The target is an HPt domain-containing protein from Nitrincola tapanii, and the sequence used here may be just one domain of it.

Target sequence: MQMSFAALRASFLSRVPVRLEKLQSLLAQIQQASVSEQTQLVRDLHREAHNLTGASGSYQCQALSQSSRQLERLVSAWLNQLEAEAFLLPEDLEQNLHHLLQQIEQDWSLTLQESES

The starting design, a 75-residue minibinder: SIIDELEDKYGQSGALVIIIQKLAEEDSEDFEELFKEAYKLFKKTKLESEEDREAIKNIFKYLKEDYGPGIEIDF

This is the structural model for those sequences.
Amino acid sequence: MQMSFAALRASFLSRVPVRLEKLQSLLAQIQQASVSEQTQLVRDLHREAHNLTGASGSYQCQALSQSSRQLERLVSAWLNQLEAEAFLLPEDLEQNLHHLLQQIEQDWSLTLQESES
Amino acid sequence: SIIDELEDKYGQSGALVIIIQKLAEEDSEDFEELFKEAYKLFKKTKLESEEDREAIKNIFKYLKEDYGPGIEIDF
């Protein structure tokens, strides 16, 4: 294997399914969590979304970075409500989270196809 | 070391690819040590272009910023 930016980017892309599984697992845990457990799980979800945004941007995967950032922003807004004890949840939060995870998967799949051609 | 073992198994370039991905995916207690060893290995690695070198250097800058902000290093 020769070292190149393309090789590192391919390695990153091959691991995105693992990161998506982590995001999906955290969301599932949040749905099962008590109110007292939710805030920490949402912090973990935010950290994972932030990490995916930064990594995808650094590997020049612009579409993936844009969709990951949308998830990060939604989770950040959610976390801010929980930490402020305001308890005003974004409307359609669950639907928006699901939609953004699907968008991320789509953007990853398209990016991978373009890289393989 | 883990880097030496990876170099024996995968070669210098293969070890680097694996280590760089590992740095981005794990909360390692050894992050600083592994980061510095990986960057040292990167500096010794021949690349086909200066553009590749700069792009990969920016990956190291990202890793430091997000995972090891206290690390002091000359890029």

The site takes in the target's N-terminal loop, M1 to S4, the helix that follows, and a second helical stretch around N51 to Y59. The binder faces it with helix 2, helix 4 and a loop preceding helix 4. Nothing here is measured: every structure and outcome is a computed prediction. Each variant carries one mutation, made on the template, which is the best design up to that point.

## S13→I

S13, in binder helix 2, lies against target Q2 and M3 and hydrogen-bonds to the M3 backbone. The predicted consequence of S13→I is greatly weakened binding. The variant has no reliable placement on the target. Isoleucine is bulkier than serine and may crowd the target's N-terminal loop.

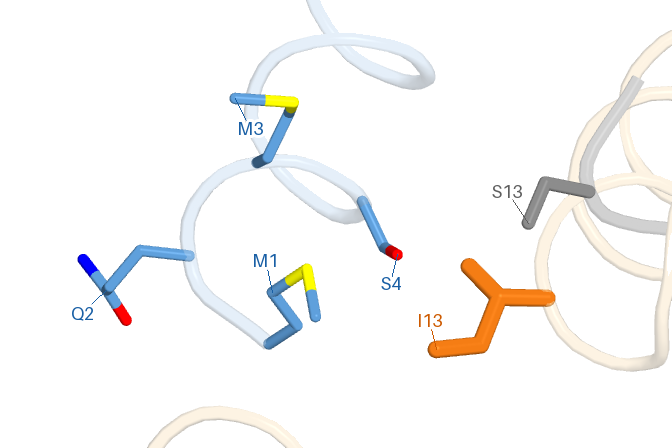
S13→I beside target M1, Q2, M3 and S4, with the old side chain gray, the new one orange and target residues blue. Each close-up shows one of several predicted models, with close polar atoms joined by dashes; some don't hold up in repeat predictions, and the text doesn't count them.

## L16→W

The L16→W variant replaces a helix 2 leucine that rests against target M3. It is predicted to be a far weaker binder than the template. No dependable bound arrangement emerges, possibly because the large, rigid indole takes up room that the methionine needs.

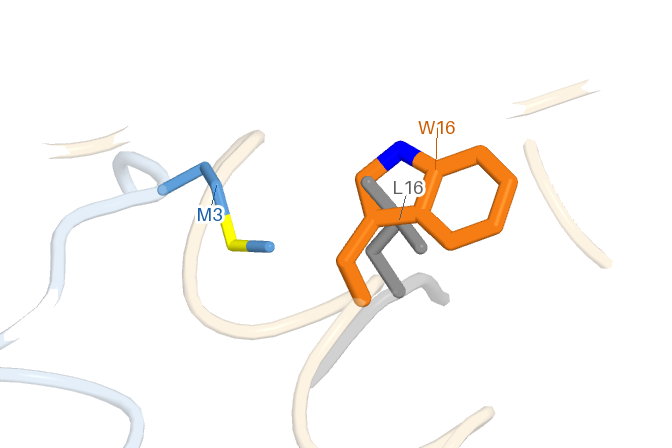
L16→W and target M3, with the variant laid onto the earlier design's pose.

## I59→A

I59→A shortens a helix 4 side chain that touches target F5, L8 and Y59. In the prediction, it sharply reduces binding. The complex cannot be modelled with confidence. Alanine probably leaves a gap where isoleucine bridges hydrophobic residues from both helical parts of the site.

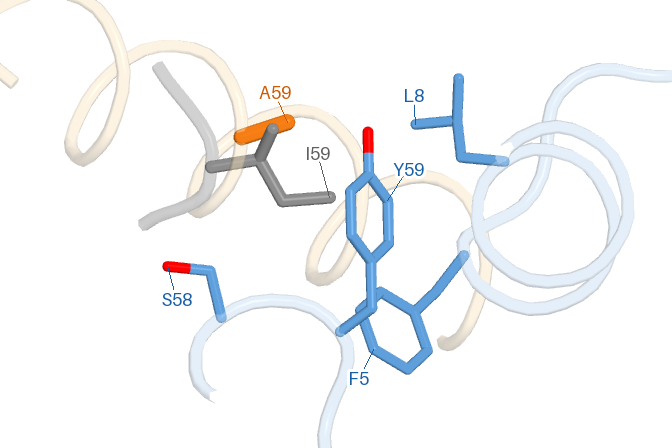
I59→A, laid onto the earlier design's pose, with target F5, L8, S58 and Y59.

## E48→S

E48, in the binder's loop, only grazes target Q2. With E48→S, predicted binding is essentially preserved, and the template stays. The serine makes no consistent contact, suggesting that the glutamate side chain contributes little. Small gains elsewhere, including a hydrogen bond from the binder's K46 backbone to target Q2, bring no clear advantage.

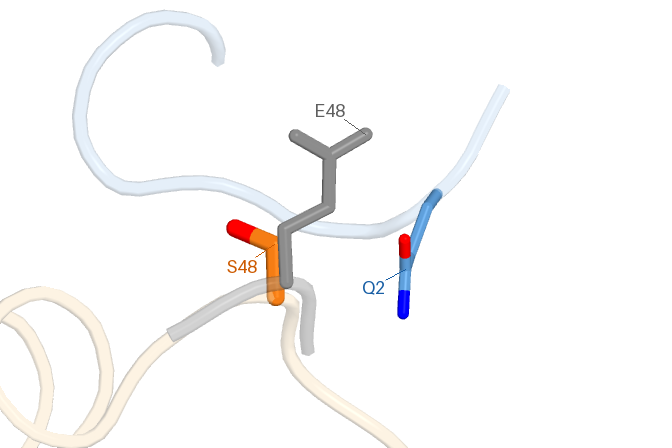
E48→S near target Q2.

## Q21→F

Q21, in helix 2, hydrogen-bonds to the backbone of target F12 and lies against R15. The Q21→F variant is predicted to be the stronger binder, and it becomes the template. The ring settles among target L8, S11, F12, R15 and Y59. Covering this largely hydrophobic patch probably outweighs the lost hydrogen bond. Contacts around target M3 also shift, with binder V17 and F42 reaching it and T45 drawing away.

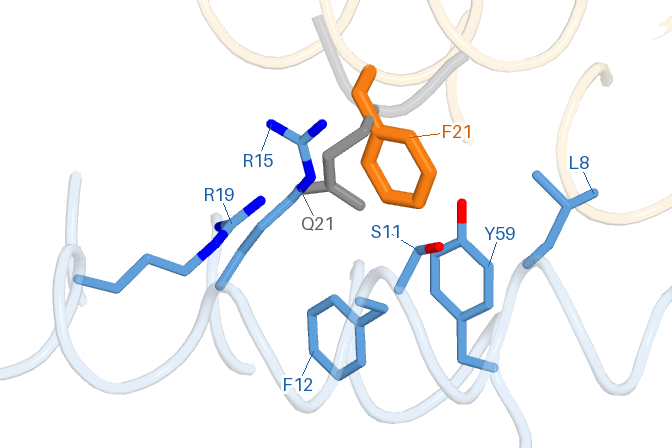
Q21→F with target L8, S11, F12, R15, R19 and Y59.

## Y62→L

Y62, in helix 4, lies across target G54, A55 and S58. The computed call on Y62→L is that it greatly reduces binding. Of those partners, leucine keeps only G54. Such small residues leave a shallow surface on the target helix, which a broad, flat ring likely covers better than a shorter, branched side chain.

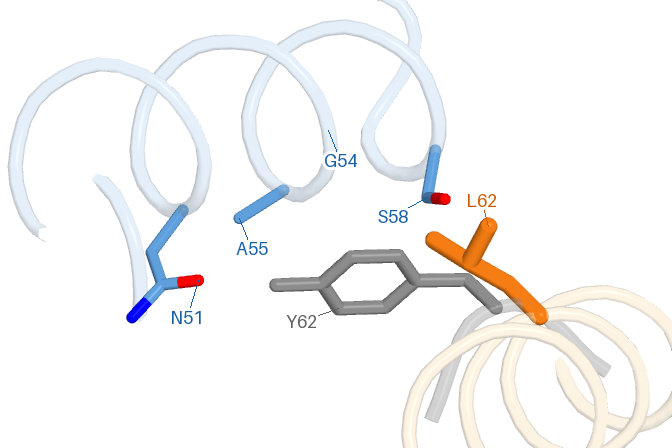
Y62→L facing target N51, G54, A55 and S58.

## L47→V

L47, in the binder's loop, touches target M3. The predicted consequence of L47→V is strengthened binding, and the mutation joins F21 in the template. Valine still touches M3, while the backbones of binder K46 and E48 now hydrogen-bond to the M3 backbone, and E48 meets target S4. The shorter side chain, which favors extended conformations, may help the two loops line up like short strands.

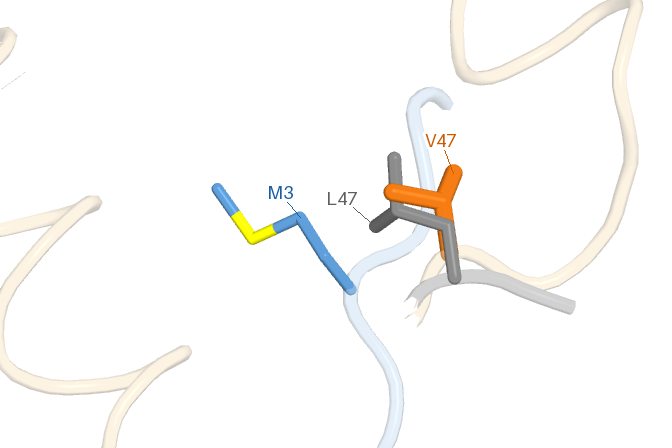
L47→V next to target M3.

## E48→Q

Binder E48 now bonds backbone to backbone with target M3 and rests against S4. The E48→Q variant is predicted to be neither stronger nor weaker, so it is not kept. Glutamine retains both contacts. The negative charge appears dispensable, as expected for a hydrogen bond made by the main chain.

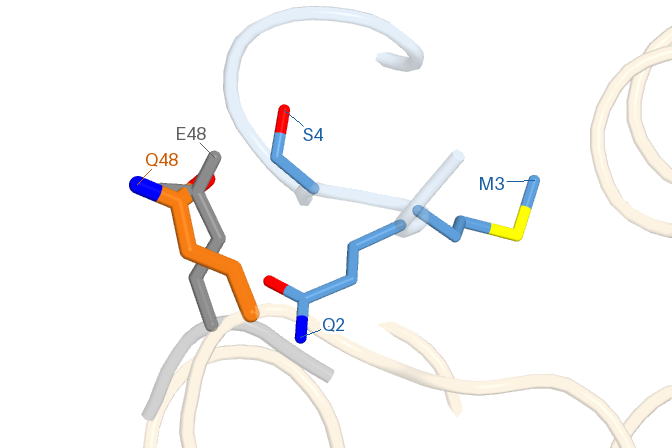
E48→Q alongside target Q2, M3 and S4.

## S13→A

In the current template, binder S13 touches target M3 and hydrogen-bonds to the backbones of M1 and M3. S13→A does little to predicted binding, and serine stays. Alanine loses the hydrogen bonds but still touches M3. Set beside the isoleucine result, this suggests that small size matters more here than the hydroxyl.

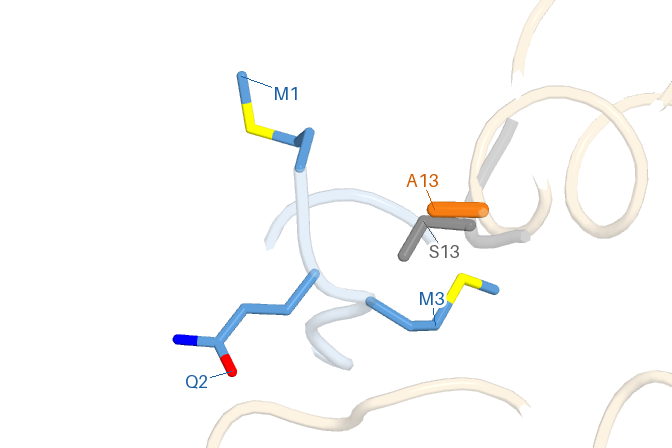
S13→A with target M1, Q2 and M3.

## F21→E

Binder F21 sits among target L8, S11, F12, R15 and Y59. The modelled consequence of F21→E is weakened binding. Glutamate forms a salt bridge with R15 but loses the rest of the patch. An ion pair that water competes for apparently cannot replace the hydrophobic contact.

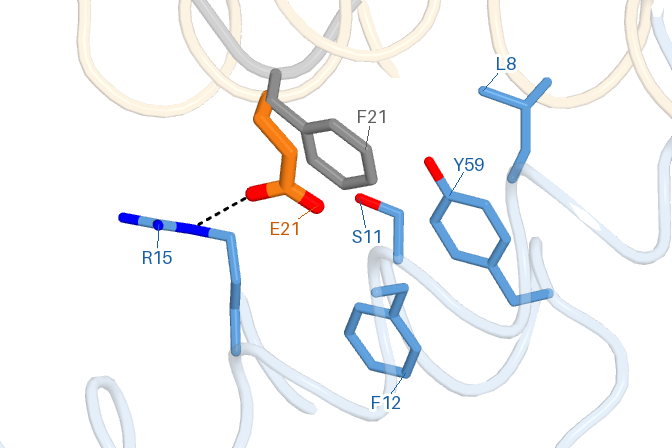
F21→E amid target L8, S11, F12, R15 and Y59.

## E48→A

The E48→A variant trims the loop residue that pairs with the target M3 backbone and touches S4. It is predicted to bind about as well as the template, which is unchanged. Alanine keeps both interactions, further suggesting that this position works mainly through its backbone.

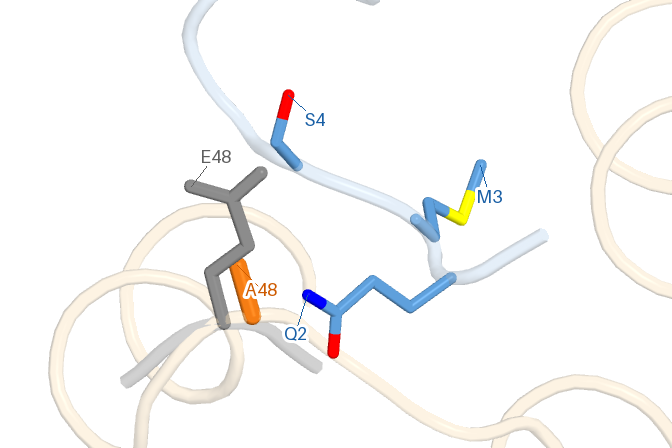
E48→A beside target Q2, M3 and S4.

## A55→T

Binder A55, in helix 4, touches target F5. By prediction, A55→T sharply reduces binding. Threonine still touches F5, and binder Y67 gains a hydrogen bond to target N51. These contacts do not explain the drop.

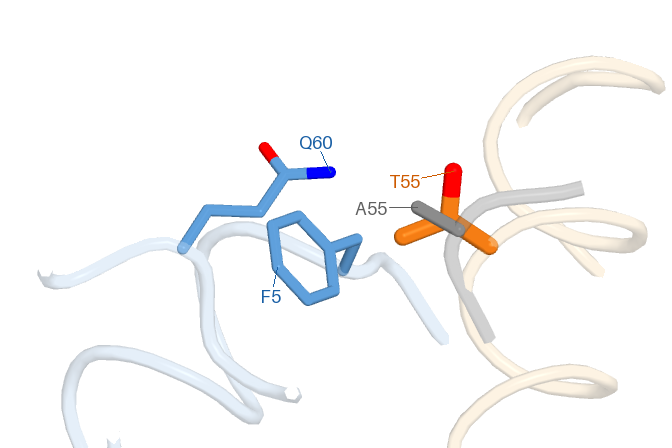
A55→T near target F5 and Q60.

## A55→I

A55→I puts a larger hydrophobic side chain at the same contact with target F5. The computed result is preserved binding, and alanine remains. Isoleucine touches F5, binder I59 loses target L8, and binder Y62 and Y67 gain hydrogen bonds to target N51. Since isoleucine is also β-branched, neither bulk nor branching alone accounts for the threonine result.

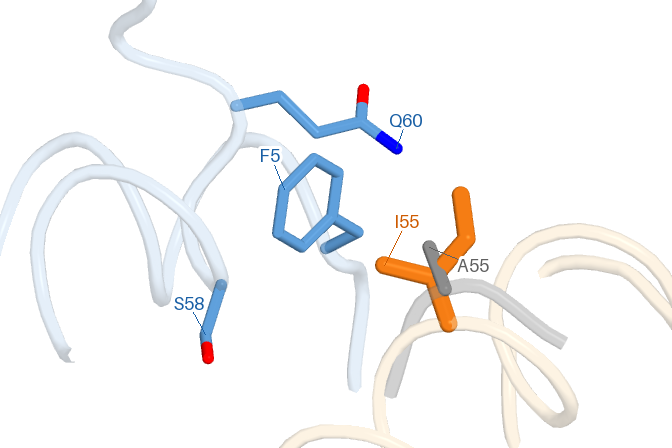
A55→I with target F5, S58 and Q60.

## S13→E

The S13→E variant replaces the helix 2 serine that hydrogen-bonds to the target M1 and M3 backbones. It is predicted to be much the weaker binder. Glutamate touches M3 without those bonds, and binder V17 loses its contact with M3. Alanine does without the same bonds, so the likelier problem is added size, perhaps worsened by a charge near backbone carbonyls.

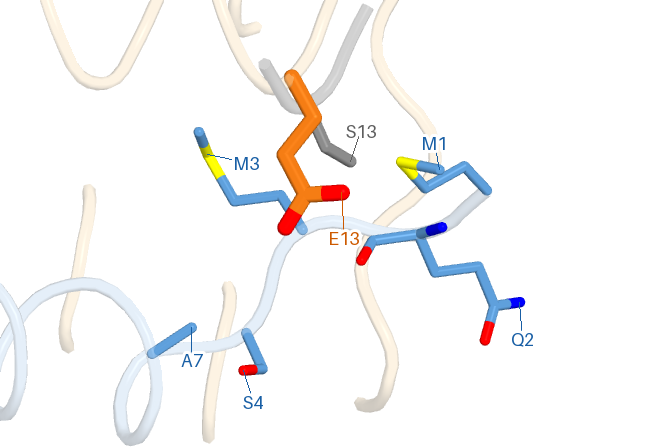
S13→E against target M1, Q2, M3, S4 and A7.

## D52→N

D52, in binder helix 4, touches target F5 and hydrogen-bonds to its backbone. The prediction for D52→N is that it severely reduces binding. The variant finds no trustworthy position on the target. F5 begins a helix, where backbone NH groups are exposed, and a carboxylate probably caps that end better than a neutral amide of similar shape.

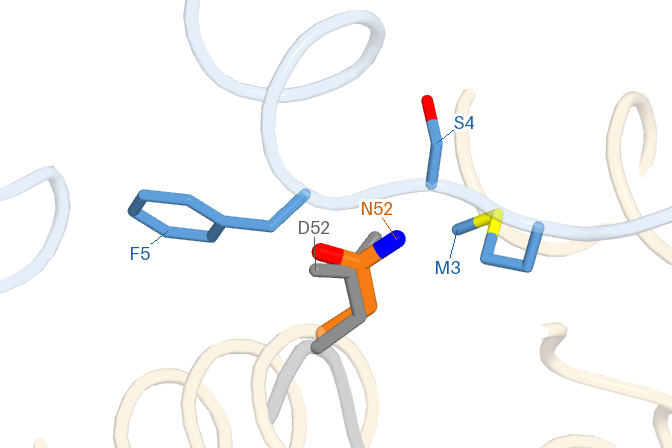
D52→N, laid onto the earlier design's pose, beside target M3, S4 and F5.

## T45→W

T45, in the binder's loop, makes only marginal contact with target M3. The predicted consequence of T45→W is greatly weakened binding. The model gives no convincing complex. Tryptophan may crowd M3 or distort the loop that pairs with it, so a light contact need not mean spare room.

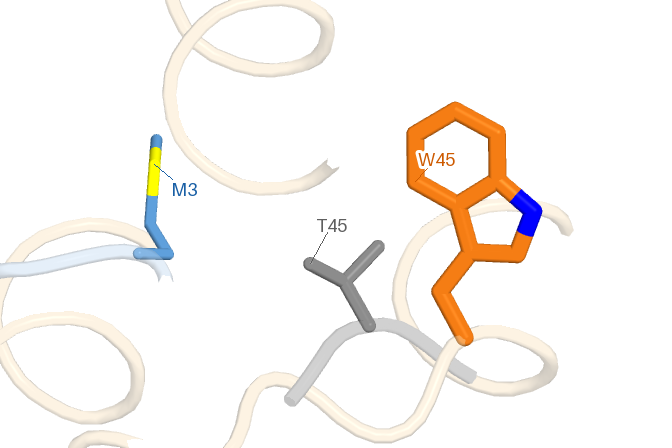
T45→W and target M3, with the variant laid onto the earlier design's pose.

## K46→T

Binder K46, in the same loop, bonds backbone to backbone with target M3. The K46→T variant is expected to be neither stronger nor weaker, and it is not carried forward. Threonine keeps the bond and adds a contact with target Q2. As at binder position 48, the main chain seems to do the work.

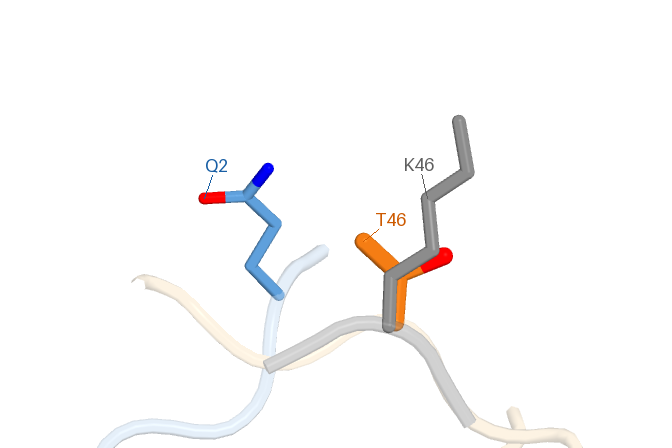
K46→T near target Q2.

## F21→Y

F21→Y adds a hydroxyl to the binder ring that contacts target L8, S11, F12, R15 and Y59. This reduces predicted binding. Tyrosine touches and hydrogen-bonds to R15 but loses the other partners. The hydroxyl may fit poorly in the hydrophobic patch, turning the ring away from it.

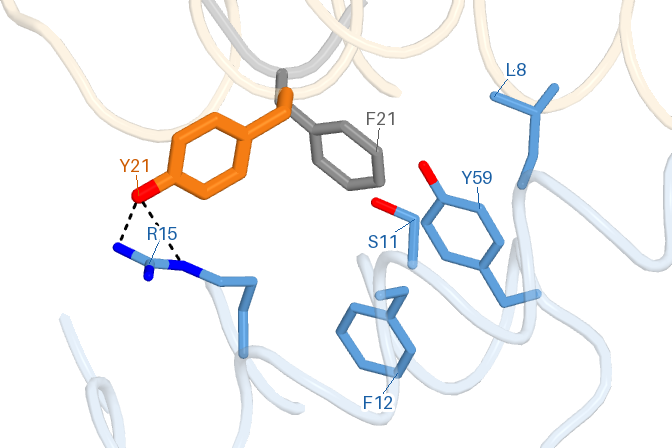
F21→Y with target L8, S11, F12, R15 and Y59.

## A55→S

A55→S adds a hydroxyl to the helix 4 alanine facing target F5. Predicted binding is preserved, and the template stands. Serine keeps the F5 contact and hydrogen-bonds to target Q60, with no clear benefit. With both a hydroxyl and a branched side chain tolerated here, the threonine result remains unexplained.

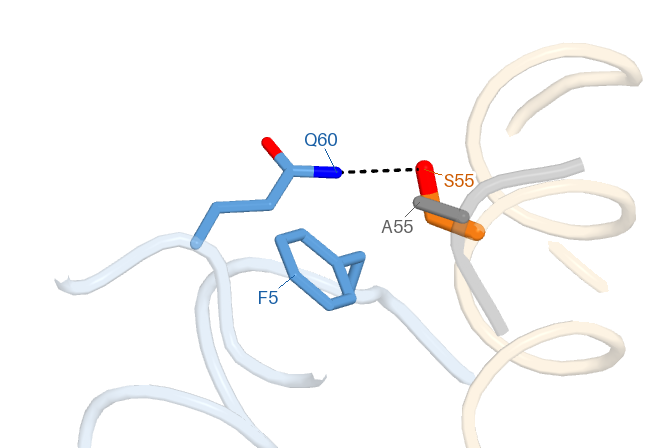
A55→S beside target F5 and Q60.

## The final design

The best design overall carries Q21→F and L47→V. It is predicted to bind far better than the starting design, and its interface is modelled with confidence.

Final sequence: SIIDELEDKYGQSGALVIIIFKLAEEDSEDFEELFKEAYKLFKKTKVESEEDREAIKNIFKYLKEDYGPGIEIDF

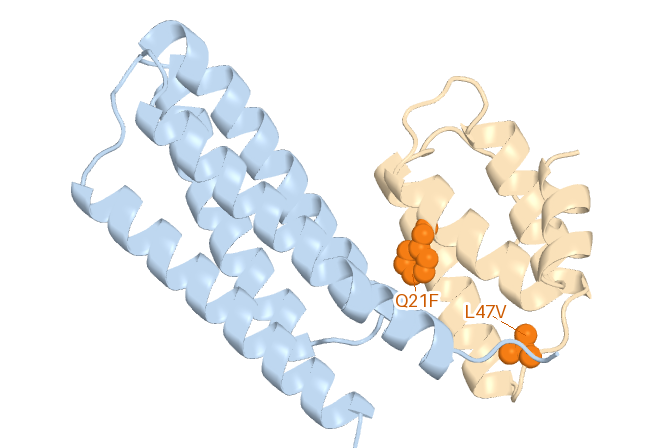
The whole final complex, with the target pale blue, the binder pale orange and the side chains that differ from the start as orange spheres.

## What the target wants

The predictions favor hydrophobic cover for target F5, L8, F12 and Y59. Binder F21 and I59 are central, joined by V17, I20 and I56. Phenylalanine is preferred at binder position 21 over glutamine, glutamate or tyrosine, and position 59 needs more bulk than alanine. The ring of binder Y62 suits the shallow surface at target G54, A55 and S58.

Around target M3, the predictions favor a close fit: serine or alanine at binder position 13, leucine at 16, and valine at 47, with the backbones of 46 and 48 pairing with the target's. The side chains at 46 and 48 tolerate the replacements tried. Binder D52 is best left as a carboxylate at the start of the target's first helix. At the rim, binder E25 forms a salt bridge with target R15 and D66 hydrogen-bonds to target H50, though neither is tested by mutation.

The changes to avoid, on these predictions, are larger side chains at binder positions 13, 16 and 45, smaller ones at 59 and 62, asparagine at 52, threonine at 55, and giving up hydrophobic contact at 21 for a polar bond to target R15.